User: What surface of actin-related protein 2/3 complex subunit 3 does this minibinder cover?

Target sequence: MPFTTFSFNIFQAYHSNLMAPETRLVGNMALLPVKTQFKGPARGDDSDIIDEAIYYFKANVFFKNYEIKNEADRTLIYVTLYISECLKKLQKCSSRSQGEKEMYTLGITNFPIPGEPGFPLNAMYVKPANKQEEETMRAYLQQLRQETGLRLCDRVFDPQTDKPSKWWVCFVKKQFMNKSLSAPGQ

Starting design: MSELERRIDRLEQIAMWLEILLVILRDANKKEPSPVIARAVRITDRIYRRVERRARELKDELARQ

Here is the predicted structure of the unmutated complex.
Amino acid sequence: MPFTTFSFNIFQAYHSNLMAPETRLVGNMALLPVKTQFKGPARGDDSDIIDEAIYYFKANVFFKNYEIKNEADRTLIYVTLYISECLKKLQKCSSRSQGEKEMYTLGITNFPIPGEPGFPLNAMYVKPANKQEEETMRAYLQQLRQETGLRLCDRVFDPQTDKPSKWWVCFVKKQFMNKSLSAPGQ
Amino acid sequence: MSELERRIDRLEQIAMWLEILLVILRDANKKEPSPVIARAVRITDRIYRRVERRARELKDELARQ
Repeated sequence: MPFTTFSFNIFQAYHSNLMAPETRLVGNMALLPVKTQFKGPARGDDSDIIDEAIYYFKANVFFKNYEIKNEADRTLIYVTLYISECLKKLQKCSSRSQGEKEMYTLGITNFPIPGEPGFPLNAMYVKPANKQEEETMRAYLQQLRQETGLRLCDRVFDPQTDKPSKWWVCFVKKQFMNKSLSAPGQ
Repeated sequence: MSELERRIDRLEQIAMWLEILLVILRDANKKEPSPVIARAVRITDRIYRRVERRARELKDELARQ
């Protein structure tokens, strides 16, 4: 029956459009350019993976199953999971100033990287091949975290009330791919 | 919650869903450009901006109380 094989296109997850043939990799993650003042291996001037992740977040966060199309999607997944960690902290903040302080602290927190115990998606990611790649991956993931936290404060805090918007906080209980960066063994 | 606060909540909720709908429509139009979808984007964006503006106006009114 053609009816039962018909695709539900409106339920399709949103994927990164930033993969290119020349894109550098760390493990099997794309090392995509990032507009940032934070030190790290990435630099860029244009709309980037963090803009993409924030733009898609409210549509993507509901997906329990996410098909990885390429290495840029692995970077998108990481930022998407980190946005959820940010929202967990920001929901408890009483001001933008407090939120910025919390995002600074969270950004420099030592989260597990692919290959380490506690990284939630080790089955889908490749660990760094050597110490140099490990250091590059750690620096890149920290750069992503620091910049994501900074940009989220602009989005999440209502400029009229200086409080976190309930229209971001309402997604705190949603768990993209049923995974979390902060939970052991997830 | 006051009547004004409830009205603000409804408008902000609508704005959030319109924002999500814009993501869906813009992505669909980027992948396969369509004059019908492009028009839907323009209409949805116009409604979004009006709803967002109205919510902001009511929040300003609330702050004066």

Advisor: The binder's first helix lies across the target's helical residues K166, W167, F171, K58, Y55 and Y56, reaching Y14 in a loop. Its second helix meets another target loop at D158 and Q160. The structures and binding effects described here may be plausible, but all are computed rather than measured. Each variant is compared with the parent, the best design so far.

User: What does M16F do in the binder's first helix?

Advisor: It comes out behind in the prediction, and the starting design stays the parent. M16 rests against the target's W167 and F171, whereas the variant has no reliable modelled placement. A rigid ring may fit less easily there than a flexible methionine.

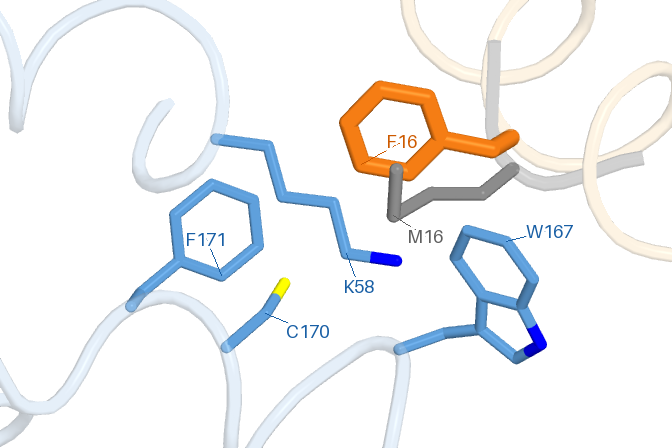
M16F near the target's K58, W167, C170 and F171, with the old side chain gray, the new one orange and target residues blue. Here and below, any dashes link polar atoms that lie close in one sampled model; some don't hold up in repeat predictions, and the text doesn't count them.

User: And D27E, farther along that helix?

Advisor: Predicted binding is greatly reduced, so the parent stands. D27 lies against the target's Y14. Glutamate keeps the charge and adds a methylene, but this variant cannot be placed with confidence, and the contacts do not say why.

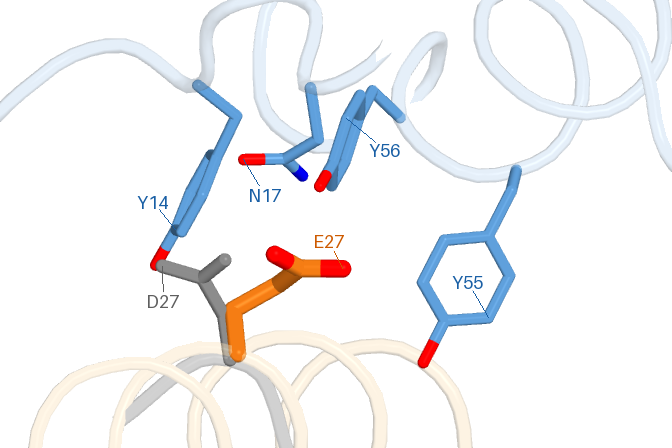
D27E laid onto the parent's pose, with the target's Y14, N17, Y55 and Y56.

User: How does Q13M fare?

Advisor: Predicted affinity is higher, and this variant becomes the parent. Glutamine and methionine at this first-helix position both lean on the target's W167. The partner is the same, so the gain probably comes from a nonpolar side chain suiting the indole ring better than an amide does.

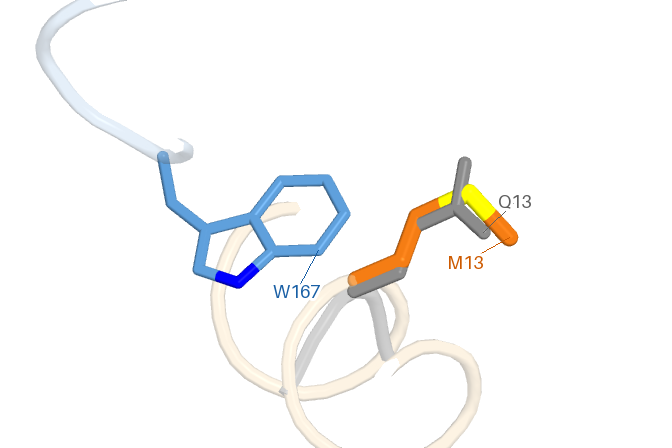
Q13M beside the target's W167.

User: What about M16F now that M13 is present?

Advisor: The predicted effect is strongly negative, and M16 stays. Once again, methionine's packing on the target's W167 and F171 gives way to an uncertain pose. Seeing this in both backgrounds suggests that the spot needs a particular shape as well as hydrophobicity.

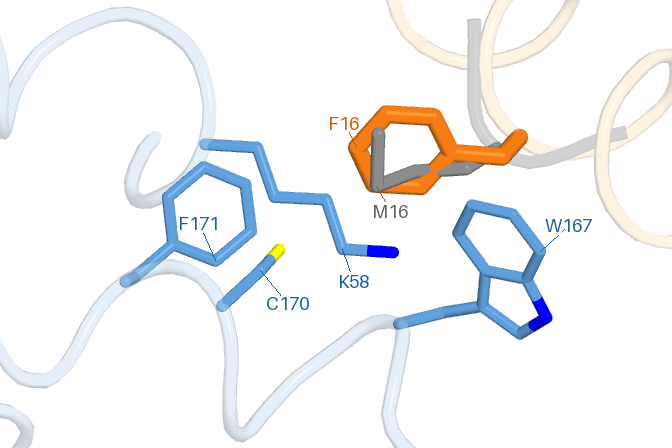
M16F among the target's K58, W167, C170 and F171.

User: What happens with V23I?

Advisor: Predicted binding is reduced, so valine is kept. Either residue at this first-helix position sits against the target's Y55 and Y56, but with isoleucine the binder's I24 and A28 lose touch with the target's F8. The extra carbon may shift the helix enough to spoil packing nearby.

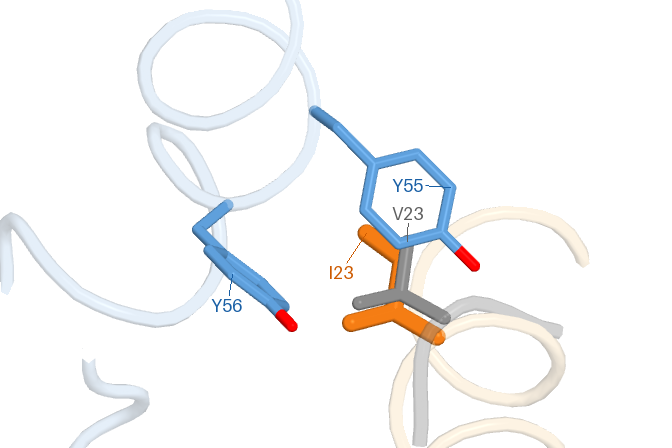
V23I next to the target's Y55 and Y56.

User: Suppose D27E is combined with D60A, in the second helix?

Advisor: The pair comes out far ahead in the prediction, and both substitutions enter the parent. Where D27 meets only the target's Y14, E27 also reaches Y55 and Y56, hydrogen bonding to Y56. A60 gives up the aspartate's hydrogen bond to the target's Q160 and hardly contacts it, while the binder's K59 gains a hydrogen bond there.

This variant cannot divide the credit. Since D27E alone does poorly in the starting design, its effect seems to depend on M13, A60 or both.

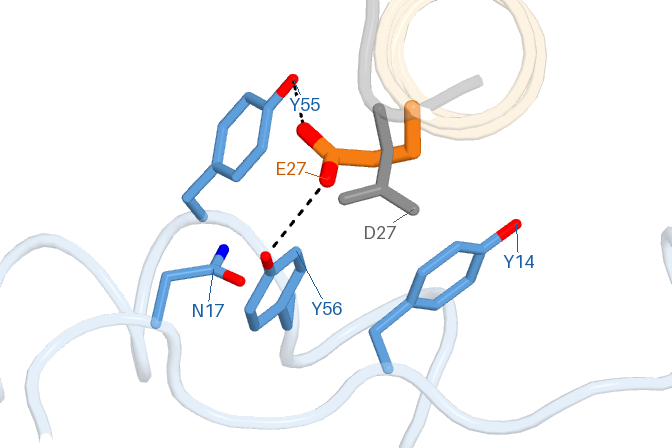
D27E with the target's Y14, N17, Y55 and Y56.

User: What follows from K59H, also in the second helix?

Advisor: Predicted affinity is much lower, and lysine remains. K59 forms a salt bridge with the target's D158, and both packs against and hydrogen bonds to Q160. No dependable pose emerges with histidine, which is shorter and mostly uncharged, so it probably cannot take over those roles.

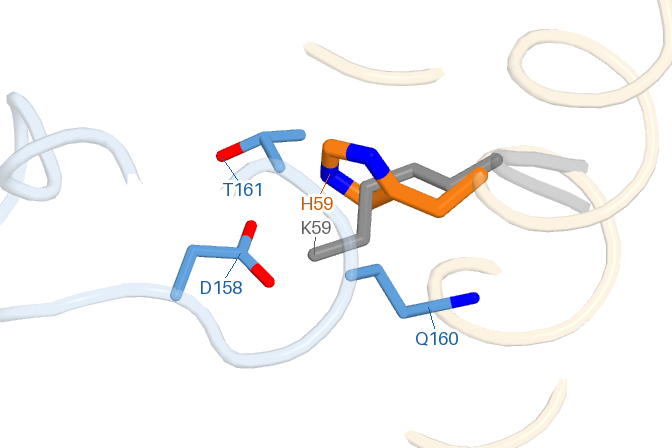
K59H laid onto the parent's pose, near the target's D158, Q160 and T161.

User: And reverting position 27 alone, with E27D?

Advisor: The predicted effect is negative, so E27 is retained. Aspartate still touches the target's Y14 and hydrogen bonds to Y56, but loses the packing against Y55 and Y56. In this background, then, glutamate does contribute, probably by laying its longer chain against the tyrosine rings.

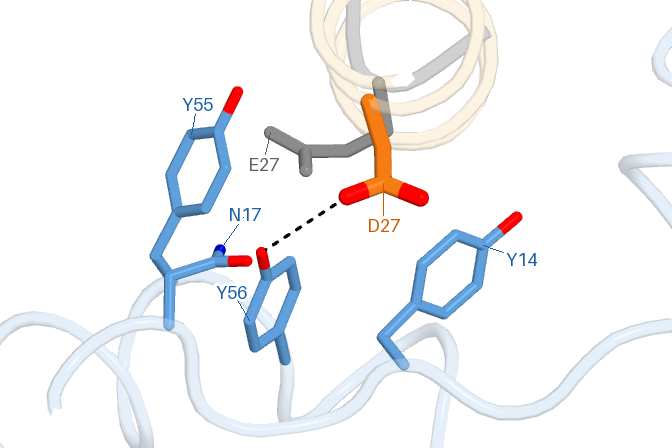
E27D beside the target's Y14, N17, Y55 and Y56.

User: How about E12I in the first helix with E32R in the binder's loop?

Advisor: Together they come out far behind in the prediction, and neither is kept. E12 sits near the like-charged D158 of the target, but it also packs on W167 and hydrogen bonds to it. E32 has no lasting target contact. The variant's placement is unresolved. Losing the hydrogen bond may cost more than removing the repulsion saves, though E32R could share the blame.

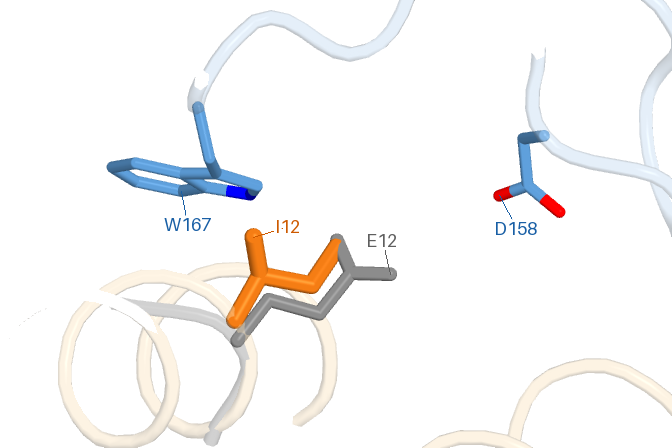
E12I laid onto the parent's pose, with the target's D158 and W167.

User: What does I24A do?

Advisor: Predicted binding is improved, making this the new parent. In the outgoing parent, I24 of the first helix touches the target's I10, while A24 touches both I10 and F8. The binder's L25 also gains contact with the target's F8, and its V23 with Y14, although its E27 loses packing on Y55. A smaller side chain apparently lets the helix settle closer to this target loop.

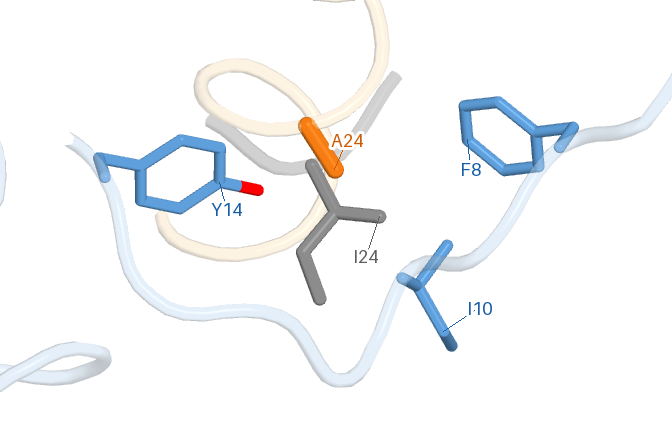
I24A near the target's F8, I10 and Y14.

User: And D9I, early in the first helix?

Advisor: Predicted affinity falls sharply, so aspartate stays. D9 makes a salt bridge with the target's K166 and rests against W167. Isoleucine leaves the binder without a trustworthy pose. It cannot pair with the lysine, which suggests that charge matters more here than added hydrophobic surface.

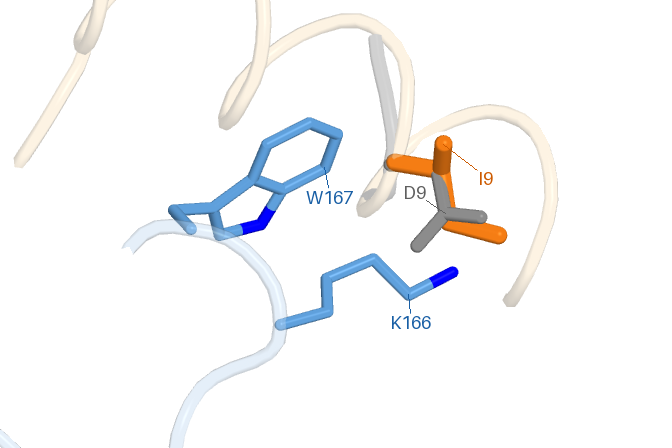
D9I laid onto the parent's pose, beside the target's K166 and W167.

User: What about L21S with R26V, both in the first helix?

Advisor: The predicted effect is large and negative, and the parent is unchanged. L21 packs against the target's I10, whereas serine makes no consistent contact. Position 26 only grazes the target's Y55, as arginine or valine. The binder's A24 also loses the target's F8 and I10, and its L25 loses F8, while its E19 gains a salt bridge with the target's K58.

Loss of the hydrophobic patch is the likeliest cause, but the substitutions are not separated, and both also favor helices less than the residues they replace.

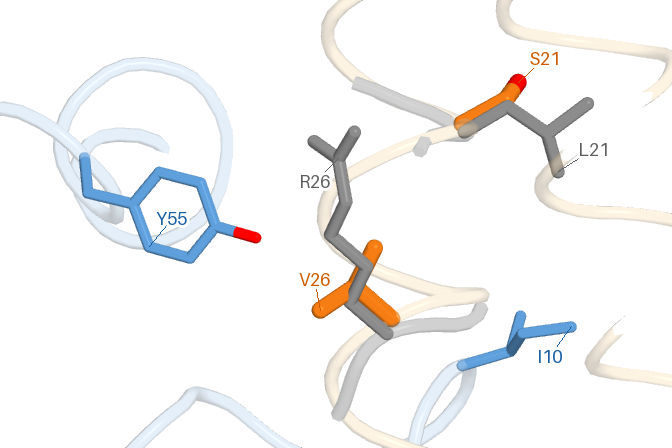
L21S and R26V with the target's I10 and Y55.

User: How do A24F and K30H fare together?

Advisor: They come out behind in the prediction, so both are dropped. F24 keeps alanine's contacts with the target's F8 and I10 and adds Q12, but the binder's L25 loses F8. Position 30, late in the first helix, just brushes the target's N17 either way. The ring may prop the helix away from the loop, consistent with alanine outperforming isoleucine, although K30H may contribute.

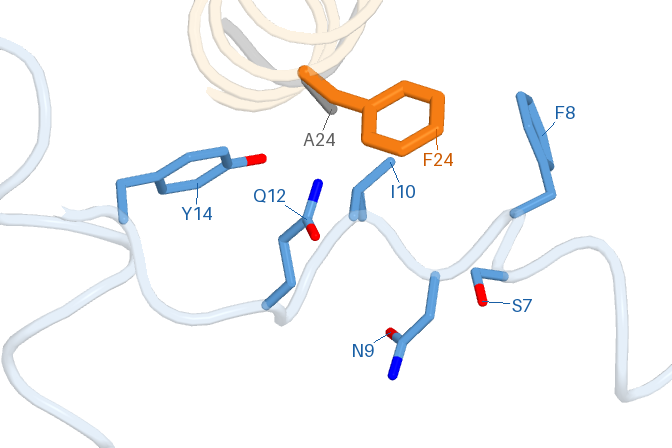
A24F among the target's S7, F8, N9, I10, Q12 and Y14.

User: And K30L on its own?

Advisor: Predicted binding is essentially unchanged, and the parent keeps K30. Lysine and leucine both only skim the target's N17, so this edge position seems to offer little to either a charge or a hydrophobic group.

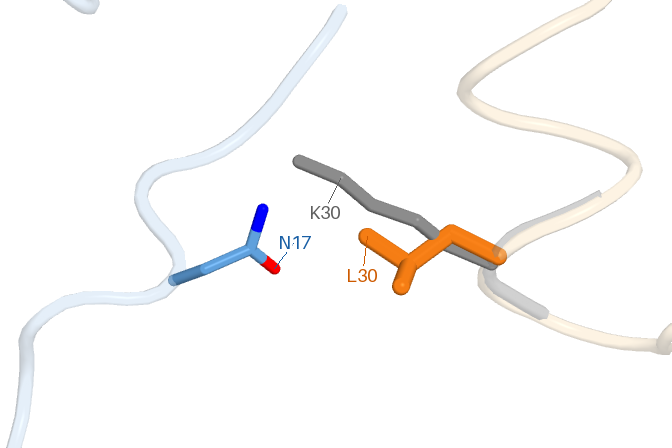
K30L near the target's N17.

User: What does the charge reversal E19K do?

Advisor: Predicted affinity is far lower, and glutamate is retained. In the parent, E19 of the first helix makes only glancing contact with the target's K58 and R155, yet lysine leaves no convincing pose. Charges act over a distance, so a positive group facing these basic residues is probably repelled.

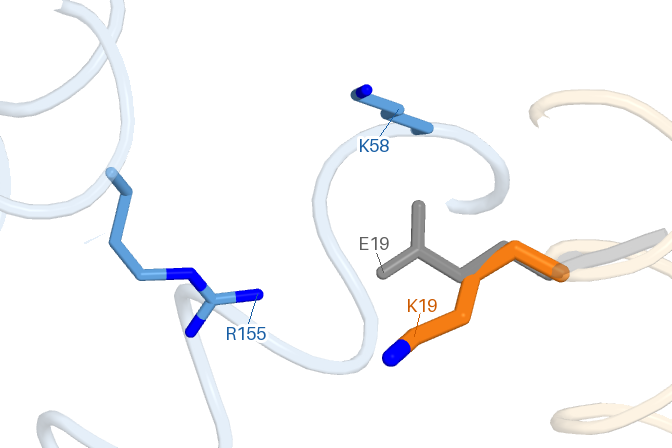
E19K laid onto the parent's pose, with the target's K58 and R155.

User: What happens with M16Q?

Advisor: Predicted binding is reduced, so methionine stays. M16 here packs against the target's K58, W167 and F171. Glutamine keeps W167 and hydrogen bonds to K58, but loses the packing on K58 and F171. The polar bond apparently does not repay that loss. Taken with M16F, this points to a side chain that is both flexible and nonpolar.

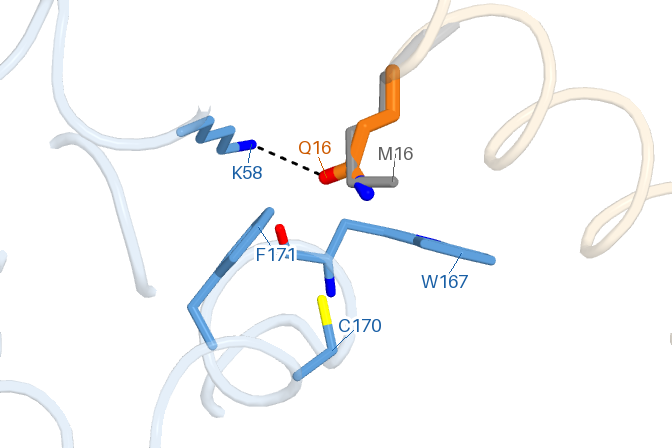
M16Q among the target's K58, W167, C170 and F171.

User: Which design is best overall?

Advisor: The one carrying Q13M, I24A, D27E and D60A. It comes out far ahead of the start in the prediction, with a confidently modelled interface.

Final design: MSELERRIDRLEMIAMWLEILLVALREANKKEPSPVIARAVRITDRIYRRVERRARELKAELARQ

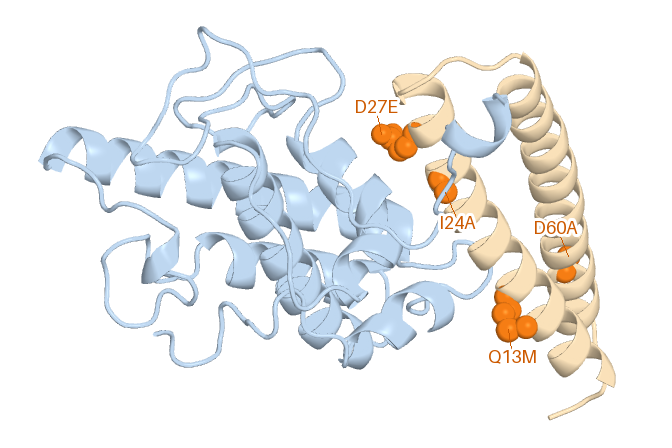
The whole final complex, with the target pale blue, the binder pale orange and side chains that differ from the start as orange spheres.

User: So what does this target want from a binder?

Advisor: Around the target's W167 and F171, the predictions favor flexible, nonpolar methionines at binder positions 13 and 16. Beside them, they favor the binder's D9 pairing with the target's K166, and probably its E12 hydrogen bonding to W167.

At the target's F8 and I10, they favor a small residue at binder position 24, flanked by hydrophobic L21 and L25, though the leucines are not tested singly. The target's Y14, Y55 and Y56 suit a compact valine at binder position 23 and, with M13 and A60 present, glutamate at 27. On the second helix, they favor a long, positive K59 reaching the target's D158 and Q160. The binder's I20, I37 and R56 also contact the target's K58, F6 and Q160 respectively, but are never varied.

The predictions argue against phenylalanine or glutamine at binder position 16, extra bulk at 23 or 24, giving up the charges at 9 or 59, and a positive charge at 19, facing the target's K58 and R155.